Nanobody design against a Butyrivibrio fibrisolvens DUF5071 protein

The target was a DUF5071 domain-containing protein from Butyrivibrio fibrisolvens, possibly one domain of it.

Target sequence: MSTKTNQNSNKNSAAGLLALVPKNKFDDRNLDKINVLSDSEMQVIMKDLLEWTKDINWPIALPIINILSKRENIVIPYLKEVFKSQDWEWETWILKYLVSGFTNESINKIKKELKEIVYMDIVDDDFVELQALIRELYIK

Starting nanobody (VHH): QVQLVESGGGLVRTGGSLRLSCAASGSGSSFLAMKWYRQAPGLQREWIATIIHPELVTYASSVEGRFTGSRENEETVYLYLNNLEPEDTAVYYCEVRVLRGFASYWGQGTQVTVSS

Backbone model:
């Protein structure tokens, strides 16, 4: 196993995995290869993949979200950092287009980070929009 | 109060096709993810597809290539069942997640029966 994997691991090394990351907002050449990575391989490039979801209007954003939606267990730790980023548009896109499809168990793992956003004093048009969305999560 | 109504089930022969519909209503809050599940007698409920956006549709491997999910609008999704086999016989359920509380709601289901 490992010797045959070692020949393939030149493509699956850290440098090889980083080479799969889109080079621009139109670069979909490696999506099929990314989609079949193991969980441990995908985690090597998870932060880089998430960077491509910052603008939902980028052609690559929805395809990346689609790939990540099948891996909710390994994405959660990285989403905690997204919800601390203060990139309010990015947080909004992730909440609506990725997190909304997760199981309740997975969503519960990030509720602390979401709750902290509700109580922040920052006044900003993009923040007010995000805060209103998150506040809806706590209305019964 | 949120309500979900599935429809389009019925009796069909092996190799046949059906279109299932799910319509959500009754909430002042946004409808987010909508999902399809099925449950055959004596078996666990099986996830089939998740439809968040017309371009964000994911499938269970058991139905990929034969079933197609689509979303007409925020309130309505479809599931196109093609090349049906007797093993596809089940009650098909729709689930919606709403923004308020990220609460989930379920329909009553629609029966699909595939005859030899």
């Amino acid at each position: 196993m490992s010797t045959k994997t070692n020949q393939n691991s030149n493509k699956n090394s850290a440098a090889g995995l980083l080479a799969l990351v889109p080079k621009n907002k139109f670069d979909d050449r490696n999506l099929d290869k990314i989609n079949v990575l193991s969980d441990s391989e995908m985690q090597v490039i998870m932060k880089d993949l998430l960077e491509w979801t910052k603008d939902i209007n980028w052609p690559i954003a929805l395809p990346i979200i689609n790939i990540l939606s099948k891996r909710e267990n390994i994405v959660i730790p990285y989403l905690k950092e997204v919800f601390k980023s203060q990139d309010w548009e990015w947080e909004t896109w992730i909440l609506k287009y990725l997190v909304s499809g997760f199981t309740n168990e997975s969503i519960n793992k990030i509720k602390k980070e979401l709750k902290e956003i509700v109580y922040m004093d920052i006044v900003d048009d993009d923040f007010v929009e995000l805060q209103a969305l998150i506040r809806e999560l706590y209305i019964k | 109060q949120v309500q979900l109504v599935e429809s389009g089930g019925g009796l069909v022969r092996t190799g046949g096709s059906l279109r299932l519909s799910c319509a959500a209503s009754g909430s002042g809050s946004s409808f987010l993810a909508m999902k399809w599940y099925r449950q055959a007698p004596g078996l666990q409920r099986e996830w089939i597809a998740t439809i968040i956006h017309p371009e964000l549709v994911t499938y269970a491997s058991s139905v990929e290539g034969r079933f197609t999910g689509s979303r007409e609008n925020e309130e309505t999704v479809y599931l196109y069942l093609n090349n049906l086999e007797p093993e596809d016989t089940a009650v098909y359920y729709c689930e919606v997640r709403v923004l308020r509380g990220f609460a989930s709601y379920w329909g009553q289901g629609t029966q699909v029966t595939v005859s030899s």

The site was mostly helical, spanning target residues Leu62 to Lys70, Leu95 to Ile107 and Leu133 to Lys140. Numbering is sequential along each chain, not an antibody scheme. All structures and binding effects were computed, not measured. Each step was compared with the parent sequence, the best design so far.

Step 1. R97Q+G101V changed CDR3. Binder Arg97 had hydrogen-bonded to target Asn104 and the backbone of Ser100 and Phe102, while binder Gly101 grazed target Glu136 and Leu137. The predicted binding verdict was strongly unfavorable. No reliable pose emerged. Glutamine may have lacked arginine's reach, or valine may have strained the loop.

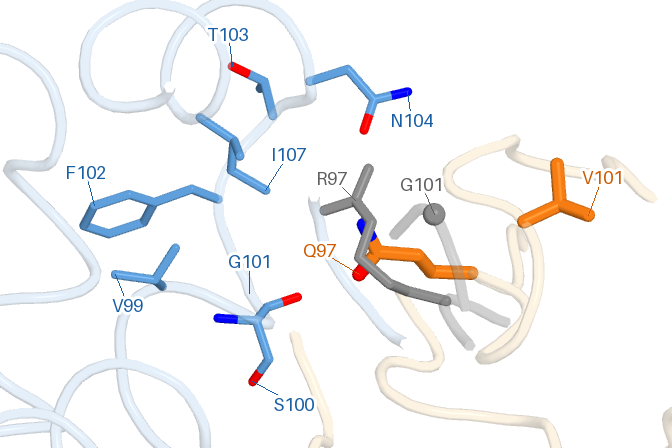
R97Q+G101V near target Ser100, Phe102 and Asn104, with old side chains gray, new ones orange and target residues blue. In every panel, a dashed line is a polar contact in that particular model; the text follows the consensus of the predictions, so the two can differ.

Step 2. A103R replaced a CDR3 alanine with no steady target contact. Given this substitution, the binder was predicted to bind no differently. Arginine lay against target Lys140, a like-charged neighbor that apparently offered little. The parent sequence stayed.

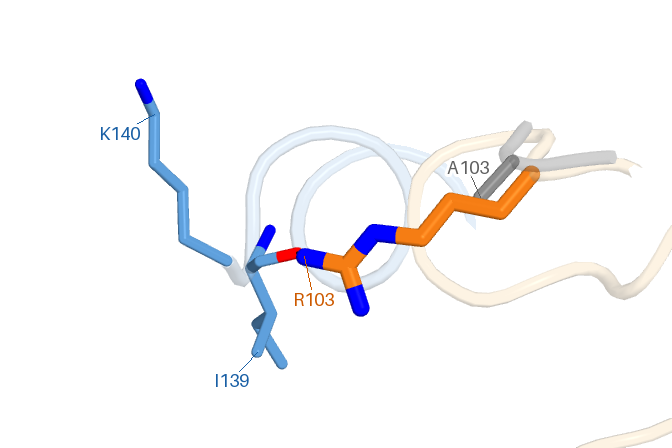
A103R with target Ile139 and Lys140.

Step 3. H53V+L56E altered two CDR2 residues that both rested on target Leu62 and Tyr97, with Leu56 also reaching Ile65 and Asn66. With this pair, the binder was expected to bind far less tightly. No convincing complex formed. Burying glutamate on this largely nonpolar patch was a plausible cost, though valine's share was unknown.

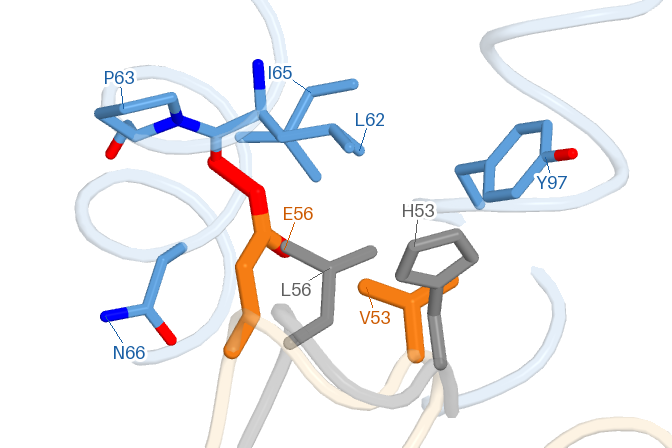
L56E+H53V with target Leu62, Ile65, Asn66 and Tyr97.

Step 4. A33N enlarged a CDR1 alanine that brushed target Ser100 and Gly101. Predicted affinity for the target worsened sharply. The binder had no dependable placement, suggesting that the larger, polar side chain was poorly accommodated in this parent sequence.

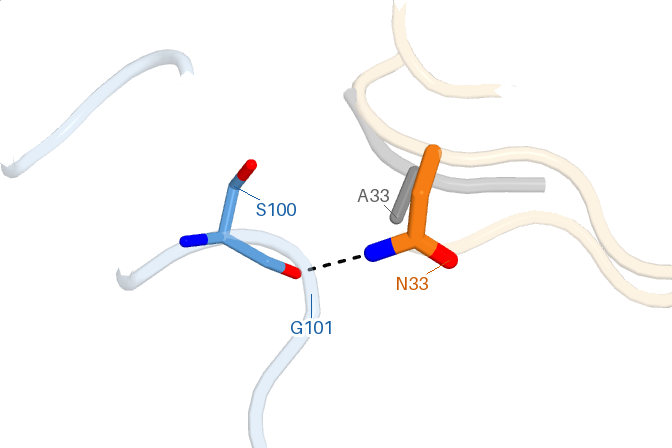
A33N with target Ser100 and Gly101.

Step 5. L56P+T58E replaced the CDR2 leucine on the target's Leu62–Tyr97 patch and a threonine lying against target Lys70. The variant was modelled as a much weaker binder than the parent sequence. Glutamate could in principle have paired with the lysine, but no credible pose was found.

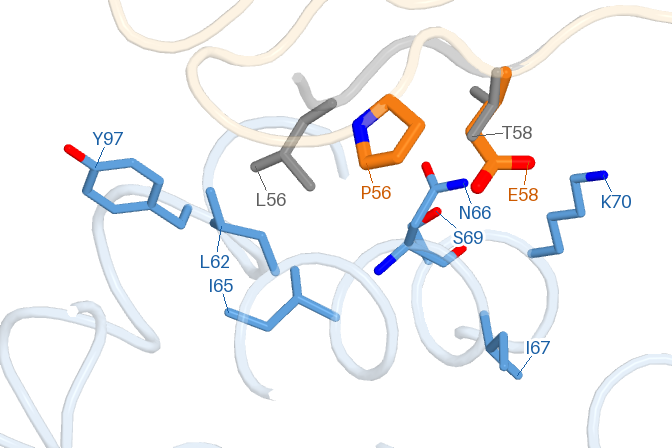
L56P+T58E laid onto the earlier design's pose, with target Leu62, Asn66, Lys70 and Tyr97.

Step 6. L56P alone removed the leucine touching target Leu62, Ile65, Asn66 and Tyr97. The computed verdict was strongly unfavorable, again without a settled pose. Proline therefore sufficed to explain step 5, probably by sacrificing nonpolar contact and constraining the backbone.

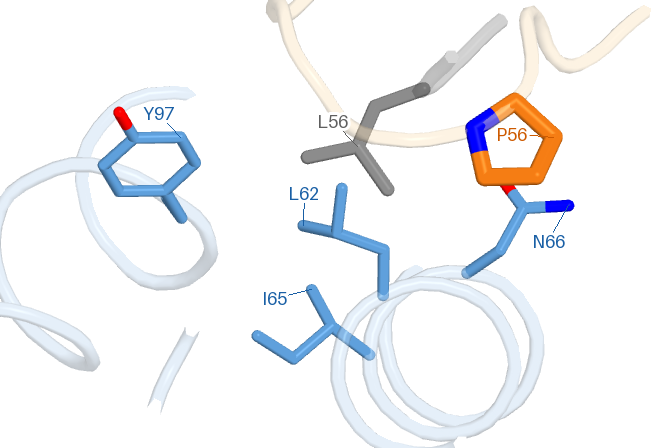
L56P laid onto the earlier design's pose, with target Leu62, Ile65, Asn66 and Tyr97.

Step 7. R97V replaced the CDR3 arginine bonded to target Ser100, Phe102 and Asn104. With valine there, the binder was predicted to bind much worse. It could not be docked with confidence. Together with step 1, this suggested a need for arginine's length and multiple hydrogen-bond donors.

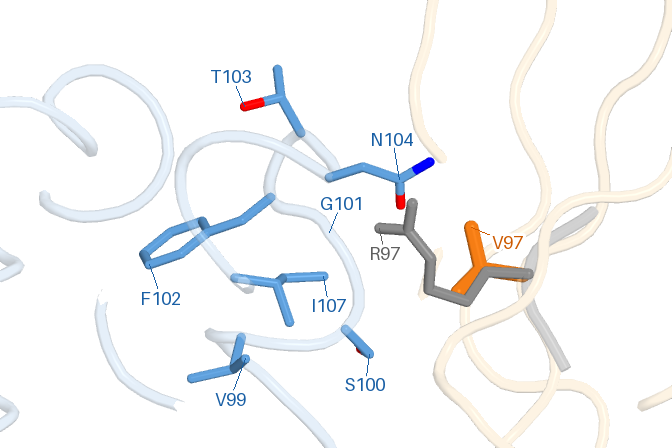
R97V with target Ser100, Phe102 and Asn104.

Step 8. L99K+G101A changed the CDR3 leucine resting on target Leu133 and the glycine beside target Glu136 and Leu137. The binder was expected to bind far less tightly, and its pose was unresolved. Charge against a leucine or crowding at the glycine could have been responsible. None of the substitutions so far was carried forward.

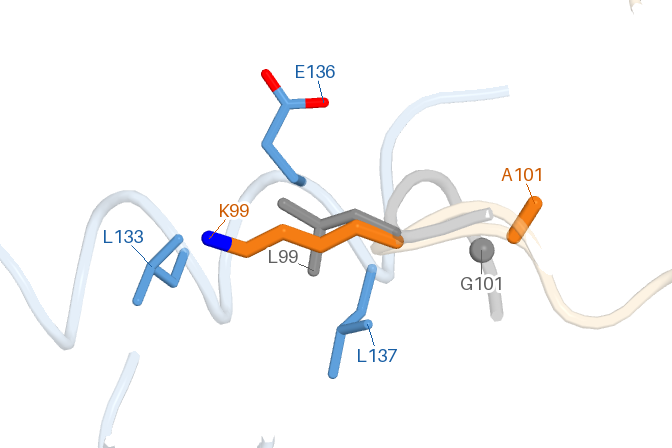
L99K+G101A laid onto the earlier design's pose, with target Leu133, Glu136 and Leu137.

Step 9. M34F replaced a CDR1 methionine that made no steady target contact. Predicted affinity improved, and the variant became the parent sequence. Phenylalanine made no steady contact either, and binder Arg97 stopped packing against target Ser100. The contacts did not explain the gain; better support of the loops from within was one possibility.

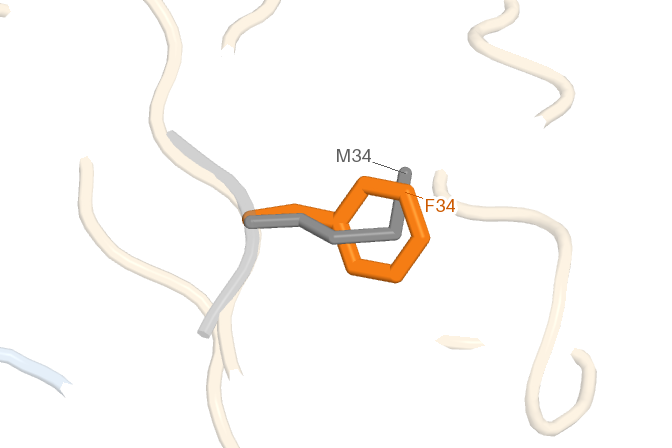
M34F, with no target residue close enough to be drawn.

Step 10. I52L+R100W changed a CDR2 isoleucine on target Tyr97 and a CDR3 arginine then lying against target Glu136 and Ile139. The variant was predicted to be a much weaker binder and was dropped. Leucine still met Tyr97, while tryptophan lay on target Lys140 instead. Either the bulky ring or leucine's different branching could have spoiled the fit.

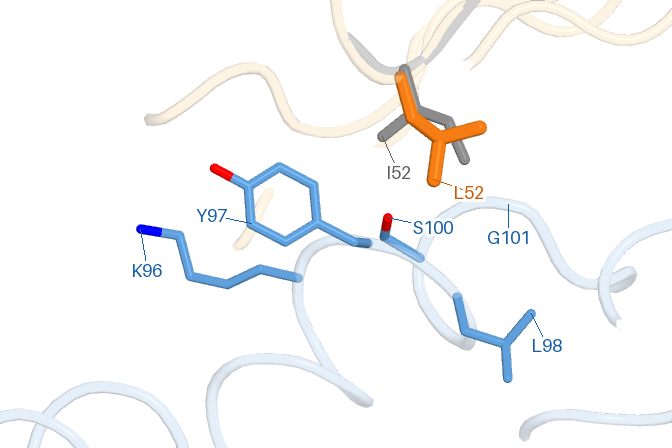
I52L with target Lys96, Tyr97 and Ser100.

Step 11. G28P+F102I replaced a CDR1 glycine with no steady contact and the CDR3 phenylalanine nestled among target Leu95, Val99, Ser100, Ile107 and Leu137. The modelled verdict was strongly unfavorable, so neither was kept. No trustworthy pose remained. Isoleucine probably underfilled this hydrophobic pocket, although proline might also have distorted CDR1.

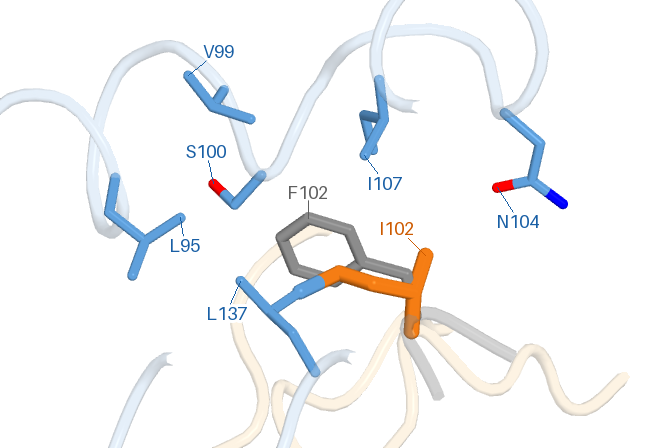
F102I with target Leu95, Val99, Ile107 and Leu137.

Step 12. A103R+S104T changed two CDR3 residues without steady target contacts. Given both, the binder was predicted to bind better, and they entered the parent sequence. Arginine had no steady partner, threonine grazed target Asn104, and binder Arg97 regained its packing on target Ser100. A subtle loop adjustment seemed plausible. A103R had been neutral before M34F, but threonine was never tested alone.

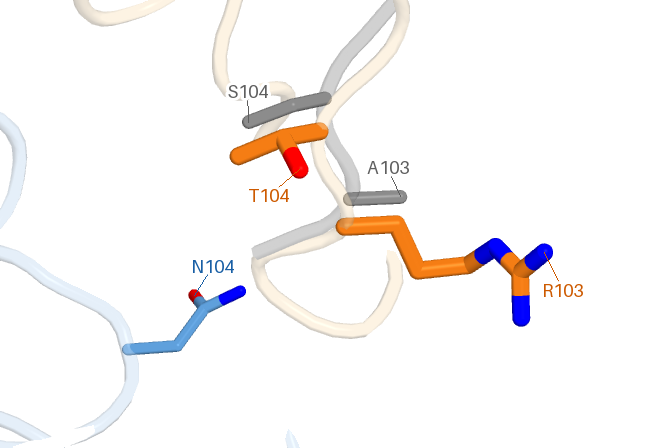
A103R+S104T with target Asn104.

Step 13. V57I+R100E altered a CDR2 valine grazing target Asn66 and the CDR3 arginine, now salt-bridged to target Glu136. The binder was expected to bind about as tightly, and the parent sequence stayed. Isoleucine still grazed Asn66, and glutamate only brushed Glu136. Tolerance of the charge reversal suggested that the salt bridge contributed little.

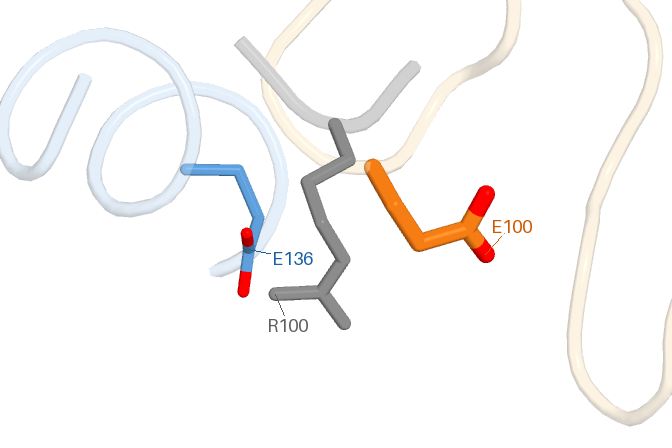
R100E with target Glu136.

Step 14. A33G+R100K replaced the CDR1 alanine, now packed against target Ser100, and the arginine paired with target Glu136. Computed affinity worsened greatly, and the pair was discarded. Glycine lost the contact, lysine merely skimmed target Glu136 and Ile139, and binder Phe102 lost touch with target Val99. Given step 13, the missing alanine methyl was the likelier cause, though it was not isolated.

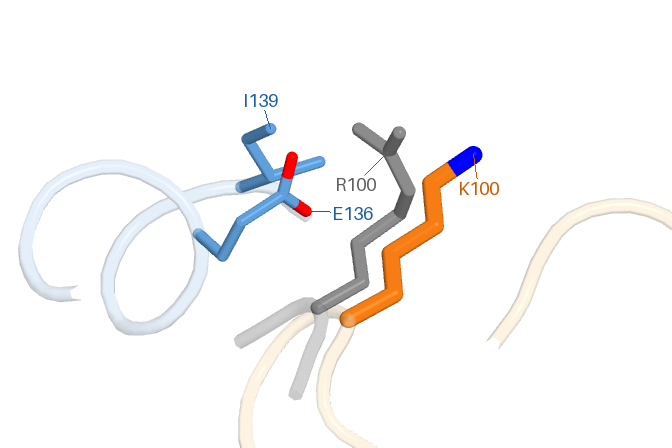
R100K with target Glu136 and Ile139.

Step 15. A33N+H53I changed the CDR1 alanine on target Ser100 and the CDR2 histidine on target Tyr97. The variant was predicted to be a stronger binder and was kept. Asparagine hydrogen-bonded to Ser100, including its backbone, and isoleucine packed on Tyr97. The binder's Val57 backbone gained a hydrogen bond to target Asn66, and its Thr58 bonded to Asn66 and Ser69. Binder Leu32, Leu56 and Leu99 lost contact with target Ser100, Leu62 and Leu133, respectively. The interface had apparently shifted. Unlike in step 4, asparagine was accommodated, perhaps owing to H53I or the substitutions kept in between.

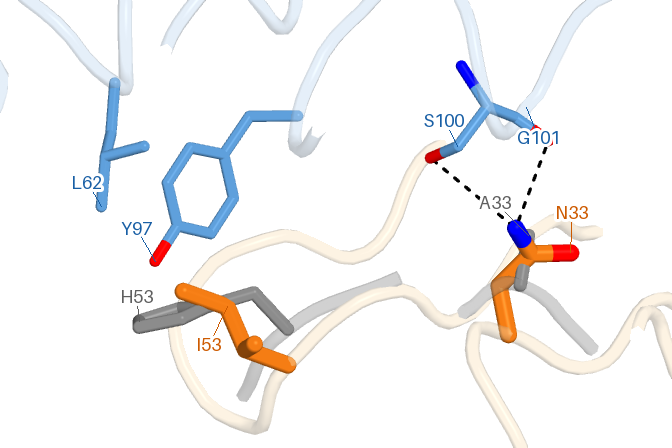
A33N+H53I with target Leu62, Tyr97, Ser100 and Gly101.

The best design carried A33N+M34F+H53I+A103R+S104T. It was predicted to bind far better than the start, with a confidently modelled interface.

Final sequence: QVQLVESGGGLVRTGGSLRLSCAASGSGSSFLNFKWYRQAPGLQREWIATIIIPELVTYASSVEGRFTGSRENEETVYLYLNNLEPEDTAVYYCEVRVLRGFRTYWGQGTQVTVSS

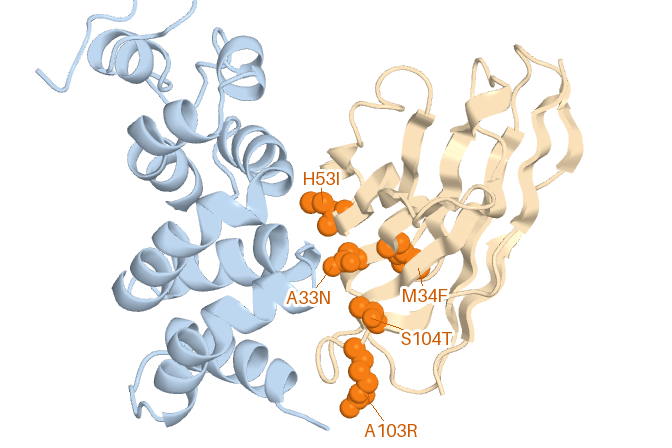
The final complex, with the target pale blue, the binder pale orange and side chains that differ from the start as orange spheres.

The predictions favored a binder with two nonpolar anchors: Ile52, Ile53 and Leu56 around target Tyr97, and an aromatic Phe102 among target Leu95, Leu133 and Leu137. Between them, the target's Ser100 to Asn104 stretch suited hydrogen-bond donors, namely binder Arg97, Lys35 and, in the final context, Asn33. At the edges, binder Val57 and Thr58 bonded to the target's Asn66 helix, Glu64 paired with target Lys70, and Gly101 and Arg103 bonded to target backbone from Glu136 to Lys140. Phenylalanine was favored at binder position 34 despite no steady contact, while positive charge at 100 appeared optional.

The predictions argued against shortening binder Arg97 or putting proline at 56. Less certainly, since these came in pairs, they disfavored charge at 56 or 99, enlarging Gly101, shrinking Phe102 and placing glycine at 33.